The binder covers a patch of a CENP-V/GFA domain-containing protein from Alphaproteobacteria, where strands bearing charged and hydrophobic side chains meet loops studded with aromatic residues.

Target sequence: MHLGRCLCDEIEYAVEGAPRDIINCHCEFCQRATGSAYLVETTFDKDKFTLRRGDPAVYQHRSDGSGKRIHIHFCARCGTKTHLTFERFPAIVGVYSGTFDEKDWFERTAGNAFYFFLSTAPKGTVLPAGFEVYDAHYWQAEGVASVPQVFASHTLVTDELKEQSRQRLDGRGS

Starting minibinder, 82 residues: GLSEEVKKALLKAAKKSKEKGFTDEQFLAALKRYVYQFTPLTDELLEKLEEIKDAYANDGDEKEIEKEVDKFMEVFEKAVNQ

This is the structural model for those sequences.
């Protein structure tokens, strides 16, 4: 069992087991929602996530892609965002991993950690060598699986990399 | 509904994966990631996904793939209605 909380301690949650996936997401939603270059989102089955104390407020955001709601759960007193739930994926909870008490309790490996949204990643962001990097997420479109890249060396995002990524998403790939 | 959308996505995934040259294992991984968004992957679901992958490996016989997808859909519908 691993605990997390908001800044003012009014909200406490627990997760059981290891994350399903560790998503380093650089999409515009994640950047704006965090005020950062990306979100480290650990995902869990919904029944592995428990609110132990407090009731987060919820902001319902409409996804530009699917039109389905993404629910941001946050502390109304201190503003800390603790987790995401999804109308499209009701069995999944995404945790804002910076809210865990132990920030590094889970191991990041090439098999469980992925880098999403190269297409919108800020210039100068580091993409670590050896991890799968996706132009968006696992799918380019419904029923169309993405092919990730794996860089041989740590790589800074450049305008060229982003433009190539956007072209692949538009069906103009390399 | 969800069932109709999932079936269409699985059939499209098989067609597009062959066009992109995905190996059997890359295709199976894509199926798992897609289905896992809606429901935990039980042993029964995993078995049915393996059967879809096996049909995919048989040089893209679309009728065989659709048959295995239909069998998967029966299990999937029970899982998501829990």
């Amino acid at each position: 069992m691993h605990l997390g909380r908001c800044l003012c301690d009014e909200i406490e949650y627990a997760v059981e087991g290891a994350p399903r996936d560790i998503i380093n997401c650089h999409c515009e939603f994640c950047q704006r929602a965090t005020g950062s270059a990306y979100l480290v989102e650990t995902t869990f089955d919904k029944d592995k996530f428990t609110l132990r104390r407090g009731d987060p407020a919820v902001y319902q955001h409409r996804s530009d892609g699917s039109g389905k709601r993404i629910h941001i759960h946050f502390c109304a007193r201190c503003g800390t965002k603790t987790h995401l739930t999804f109308e499209r994926f009701p069995a999944i909870v995404g945790v804002y991993s910076g809210t865990f008490d132990e920030k590094d309790w889970f191991e990041r490996t090439a098999g469980n950690a992925f880098y999403f949204f190269l297409s919108t990643a800020p210039k100068g962001t580091v993409l670590p060598a050896g991890f799968e990097v996706y132009d968006a997420h696992y799918w380019q479109a419904e029923g169309v699986a993405s092919v990730p890249q794996v860089f041989a060396s740590h790589t800074l995002v450049t305008d060229e990399l982003k433009e190539q990524s956007r072209q692949r998403l538009d069906g103009r790939g390399s | 509904g969800l069932s109709e959308e999932v079936k269409k996505a699985l059939l499209k995934a098989a067609k597009k994966s062959k066009e992109k040259g995905f190996t059997d294992e890359q295709f199976l991984a894509a199926l798992k990631r897609y289905v896992y968004q809606f429901t935990p992957l039980t042993d029964e679901l995993l078995e049915k996904l393996e059967e879809i992958k096996d049909a995919y490996a048989n040089d893209g016989d679309e009728k065989e793939i659709e048959k295995e997808v239909d069998k998967f859909m029966e299990v999937f519908e029970k899982a998501v209605n829990q």

Every structure and binding effect described here is computed, not measured. Each mutant is made from the template, the best design so far, and compared with it. The first template is the starting design, which has no reliable placement on the target.

What does A to G at position 9, in the binder's first helix, do? The alanine has no assignable contacts. The mutant ranks lower and is dropped. It too lacks a dependable pose, so contacts cannot explain the result, though glycine may loosen the helix.

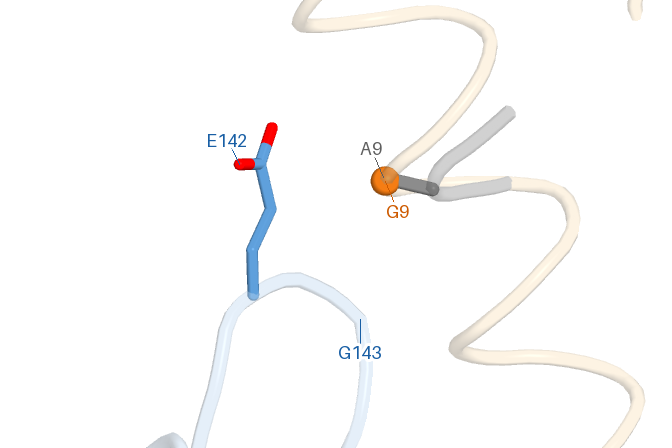
A to G at position 9, with the old side chain gray, the new residue orange and target E142 and G143 blue. Only one of the repeated predictions is pictured each time, with dashes for its possible hydrogen bonds; only those that persist from model to model count as bonds in the text.

How does Y to H at position 36, in the second helix, fare? The tyrosine's partners are likewise unknown. This mutation is predicted to improve binding, and the mutant becomes the template. The binder now has a defined pose: H36 rests against target R20 and hydrogen bonds to it and to target D45, with a further backbone bond to R20. The compact polar ring probably suits these charged strand residues better than tyrosine does.

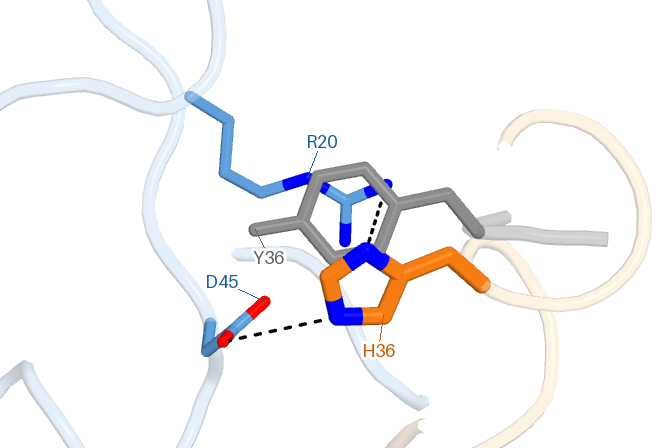
Y to H at position 36, beside target R20 and D45.

What if A to F at position 13 comes with Y to I at position 34? Binder A13, in the first helix, touches target G143. Binder Y34, in the second, lies against target W139, E142 and G143 and hydrogen bonds to E142. The mutant ranks far lower and is discarded. Its placement becomes uncertain, and either crowding at 13 or the loss of the tyrosine could be responsible.

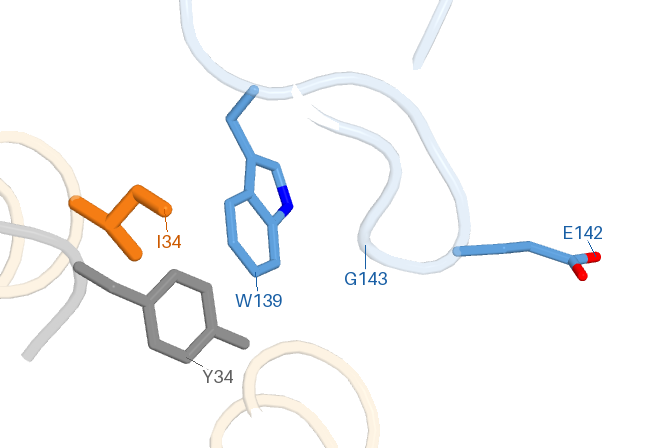
Y to I at position 34, with target W139, E142 and G143.

What follows from H to N at position 36? The histidine bridges target R20 and D45. Predicted binding is essentially unchanged, and the template keeps histidine. N36 retains only the backbone bond to R20. Binder K12 and A13 gain contacts with the target loop around G143, while binder K16 and R33 lose some of theirs, so the shifts may balance out.

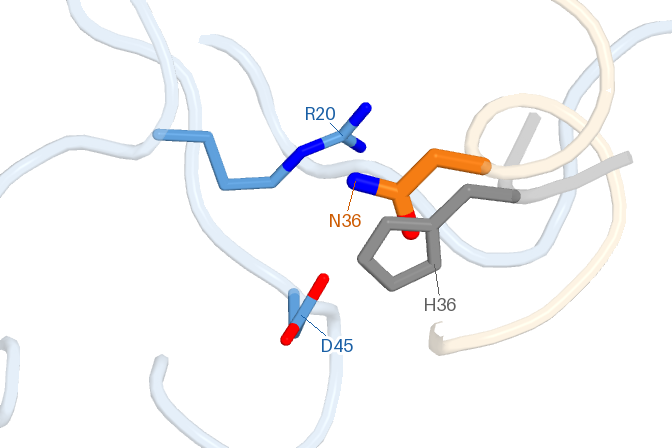
H to N at position 36, near target R20 and D45.

How does A to Y at position 13 compare? The alanine sits against target G143. The mutation is predicted to impair binding severely and is not kept. No reliable pose remains, suggesting that a large aromatic ring fits poorly so close to the target's backbone.

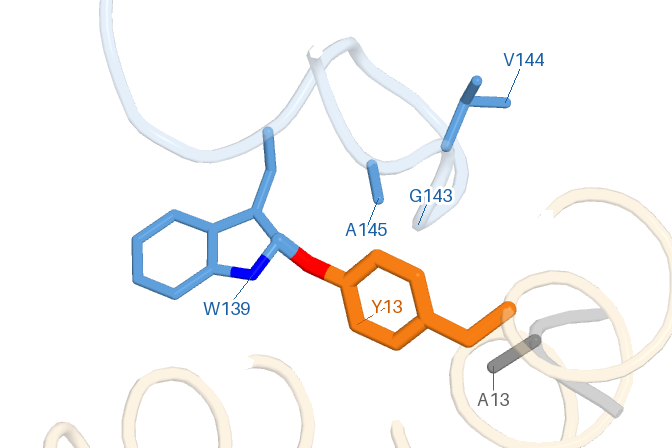
A to Y at position 13, with target W139, G143, V144 and A145.

And H to W at position 36? The histidine hydrogen bonds to both target R20 and D45. This mutant ranks lower, so histidine stays. W36 still touches R20 and bonds to D45, but its hydrogen bonds to R20 are gone, as is the backbone bond from binder Q37 to target A91. The larger ring may shift this end of the helix.

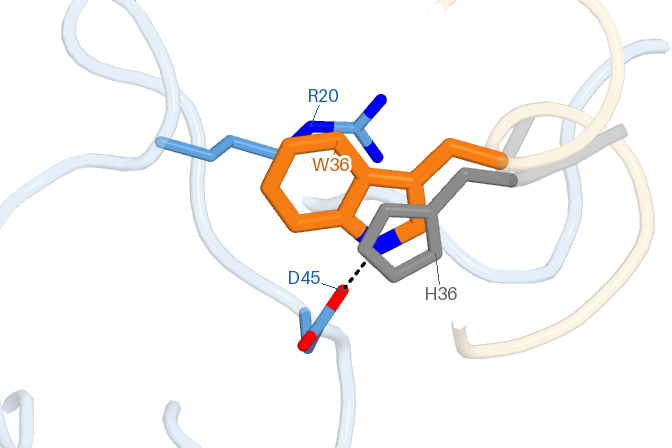
H to W at position 36, beside target R20 and D45.

What happens with R to E at position 33? This second-helix arginine forms a salt bridge with target D21 and lies against target Y138 and W139. The mutant ranks far lower and is set aside. It has no dependable pose, plausibly because glutamate both repels the aspartate and covers the rings less well.

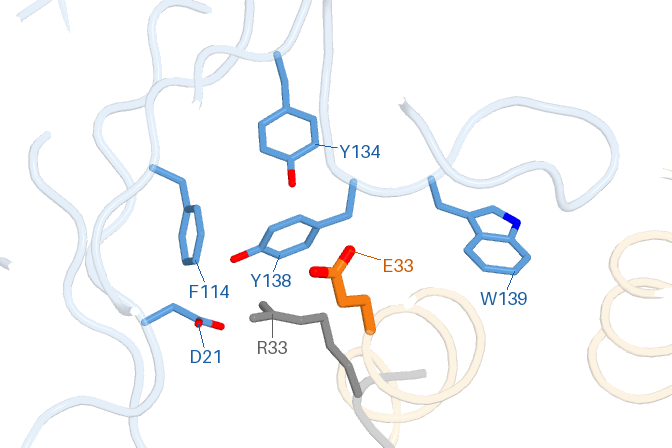
R to E at position 33, with target D21, Y138 and W139.

Where does A to T at position 30 rank? The alanine, also in the second helix, only grazes target W139 and G143. The mutant ranks far lower, leaving the template as it is. The binder can no longer be placed with confidence. Threonine's branched side chain may crowd the loop or destabilize the helix.

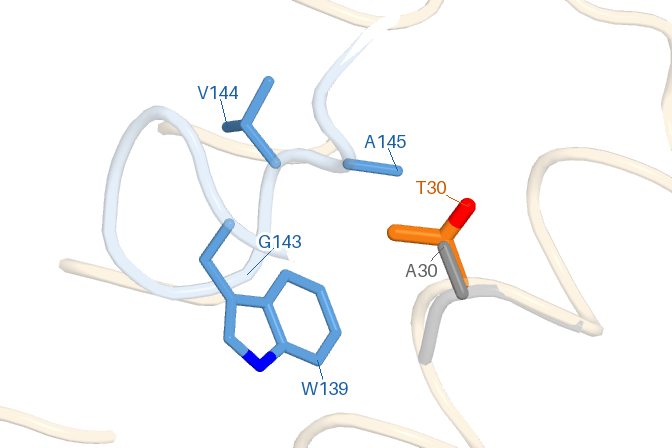
A to T at position 30, overlaid on the template's pose near target W139 and G143.

What about R to L at position 33? The arginine's target partners are again D21, Y138 and W139. This change is predicted to impair binding greatly and is dropped. The pose is again uncertain, which suggests that a hydrophobic side chain cannot replace arginine's reach and positive charge.

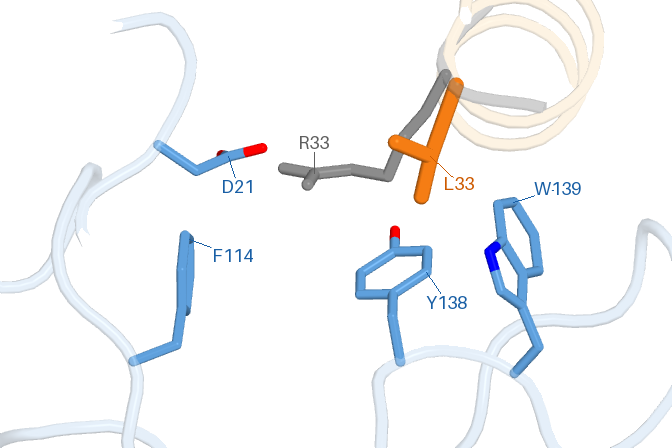
R to L at position 33, overlaid on the template's pose near target D21, Y138 and W139.

What is the effect of Q to D at position 37? This second-helix glutamine touches target F89, I92 and W139, hydrogen bonds to W139 and shares a backbone bond with target A91. The mutant ranks lower, and glutamine stays. D37 gains a salt bridge with target R20 but loses W139. A short, charged side chain probably suits this largely hydrophobic patch less well.

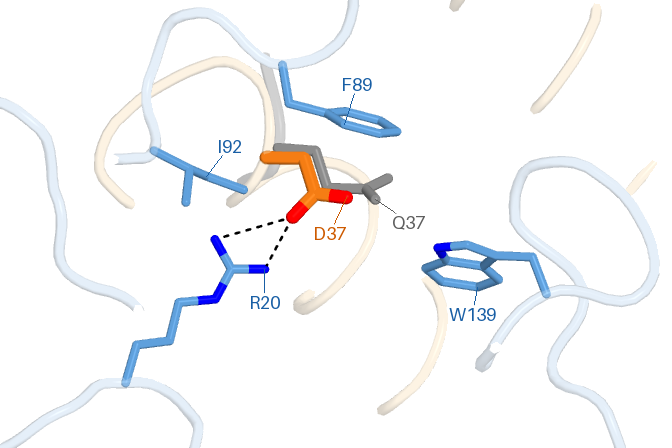
Q to D at position 37, among target R20, F89, I92 and W139.

How do A to L at position 13 and A to K at position 29 fare together? Binder A13 touches target G143, while A29, in the second helix, has no steady partner. The pair ranks higher, and both enter the template. L13 rests on G143 and adds a backbone hydrogen bond to it, and K29 forms a salt bridge with target E132. Binder F22 now reaches target A145 and V147, and binder R33 trades its bridge with target D21 for a hydrogen bond to target Y134. Either mutation, or both, could account for the gain.

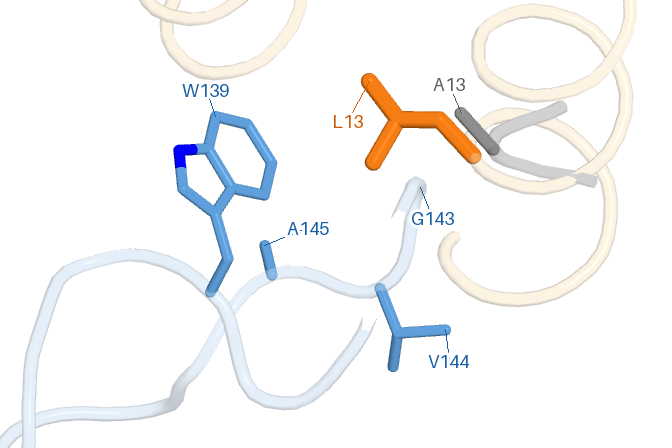
A to L at position 13, with target W139, G143, V144 and A145.

What comes of H to W at position 36 with D to P at position 43? The histidine engages target R20 and D45, and the aspartate, in the third helix, makes no lasting target contact. The mutant ranks about level with the template, which stays. W36 touches both target residues but bonds only to D45, and P43 has no steady partner. The contacts do not clearly explain why tryptophan is tolerated this time.

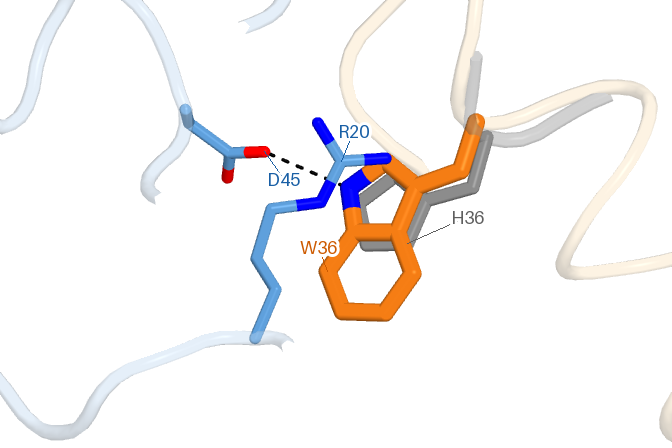
H to W at position 36, near target R20 and D45.

What if Y to H at position 34 accompanies P to Y at position 40? Binder Y34 lies against target W139 and E142 and bonds to the latter, while P40, in a loop, just brushes target D45. Together they are predicted to impair binding sharply, and neither is kept. With no trustworthy pose, lost tyrosine contacts and an altered binder loop are both possible causes.

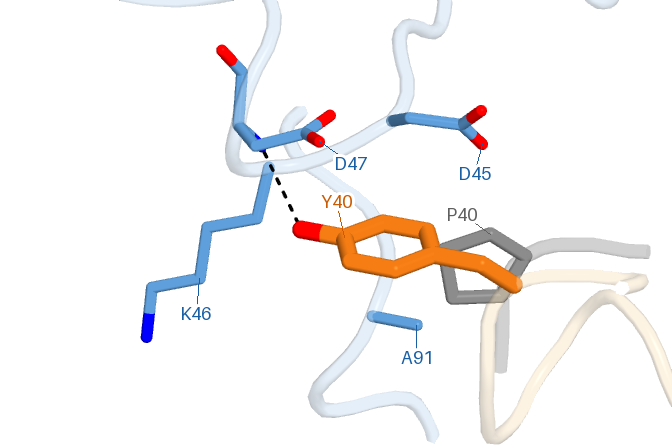
P to Y at position 40, with target D45, K46, D47 and A91.

How does R to F at position 33 turn out? Here the arginine bonds to target Y134 and rests on target Y138 and W139. The mutant ranks far lower, so arginine remains. The pose becomes unreliable, as with glutamate and leucine. The target's rings seem to favor a long, positively charged neighbor over another ring.

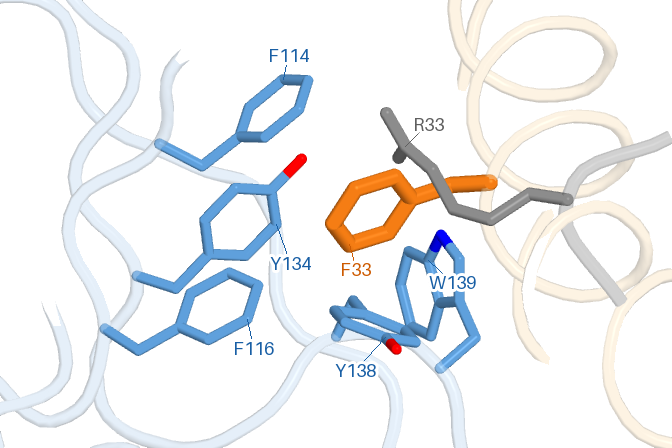
R to F at position 33, among target F114, Y134, Y138 and W139.

What does E to R at position 5 bring? This first-helix glutamate has no steady target contact. The mutation is predicted to improve binding and joins the template. R5 lies against target E142 and forms a salt bridge with it, which apparently outweighs having the positive charge of target R88 nearby.

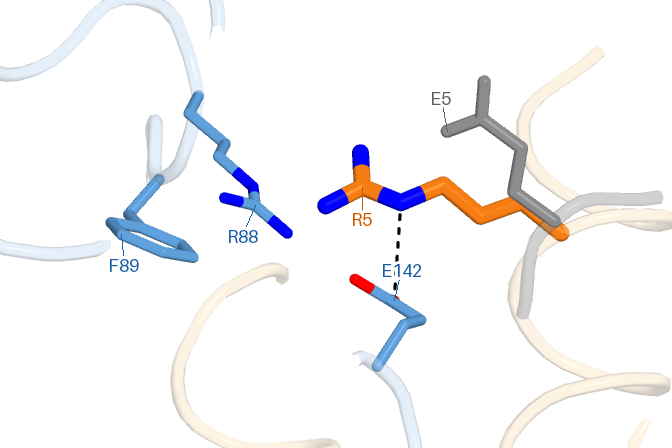
E to R at position 5, with target R88, F89 and E142.

And L to Y at position 13? The leucine touches target G143 and shares a backbone bond with it. This mutant ranks far lower and is dropped. Y13 keeps those contacts and adds target W139, V144 and A145, but binder R33 and Y34 both lose their hold on W139. The tyrosine may gain its contacts at the expense of more valuable ones.

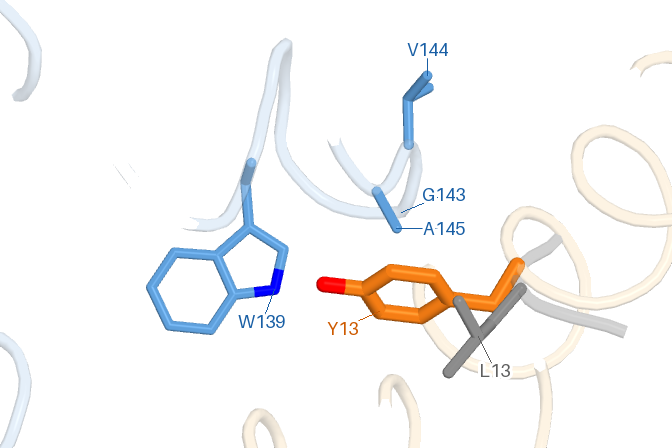
L to Y at position 13, beside target W139, G143, V144 and A145.

What results from A to Q at position 9 plus Q to L at position 37? Binder A9 touches target E142, and binder Q37 meets target F89, I92 and the A91 backbone. The combination is predicted to impair binding heavily, so the template stands. Q9 adds a hydrogen bond to the backbone of target G143, but L37 loses the A91 bond and binder R33 leaves target W139. Those losses may matter, though the two mutations' effects cannot be separated.

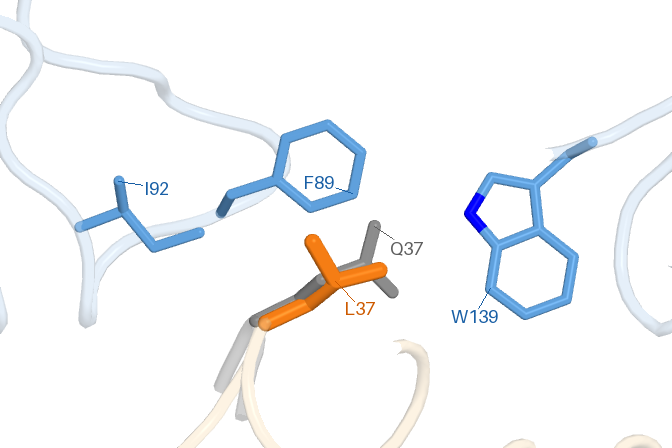
Q to L at position 37, with target F89, I92 and W139.

How does A to H at position 9 compare? The alanine rests against target E142. The mutant ranks far lower and is not kept. H9 touches target W139, E142 and G143 and bonds to the G143 backbone, but binder R5 loses its salt bridge with E142. The added bulk probably disturbs how the first helix sits on this loop.

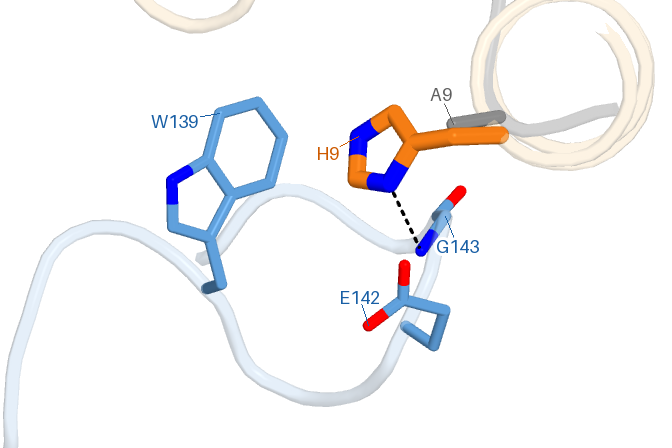
A to H at position 9, near target W139, E142 and G143.

The best design overall ranks far higher than the start and has a confidently predicted interface. It carries E to R at position 5, A to L at position 13, A to K at position 29 and Y to H at position 36.

Final sequence: GLSERVKKALLKLAKKSKEKGFTDEQFLKALKRYVHQFTPLTDELLEKLEEIKDAYANDGDEKEIEKEVDKFMEVFEKAVNQ

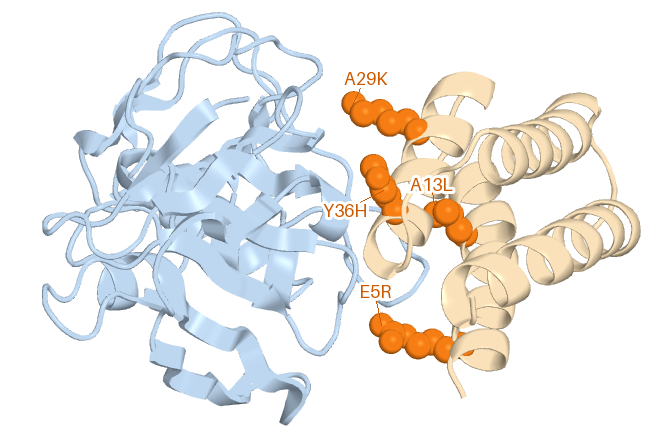
The final complex, with the target pale blue, the binder pale orange and side chains that differ from the start as orange spheres.

What does this target want from a binder? The predictions favor two helices fitted closely around the target loop from Y138 to V147. On the second helix, they favor arginine at 33 against target Y138 and W139, a compact polar residue such as histidine or asparagine at 36 beside target R20, and glutamine at 37 over target F89 and I92. On the first, they favor arginine at 5 opposite target E142. Leucine at 13, lysine at 29 facing target E132 and tyrosine at 34 also belong to the favored interface, though their support comes mainly from paired mutations.

The predictions favor keeping alanine at binder positions 9 and 30, and avoiding aromatic rings at 13, acidic side chains at 33 or 37 and hydrophobic replacements at 33. Extra contacts do not reliably raise predicted binding, particularly when they come at the cost of existing ones with target W139.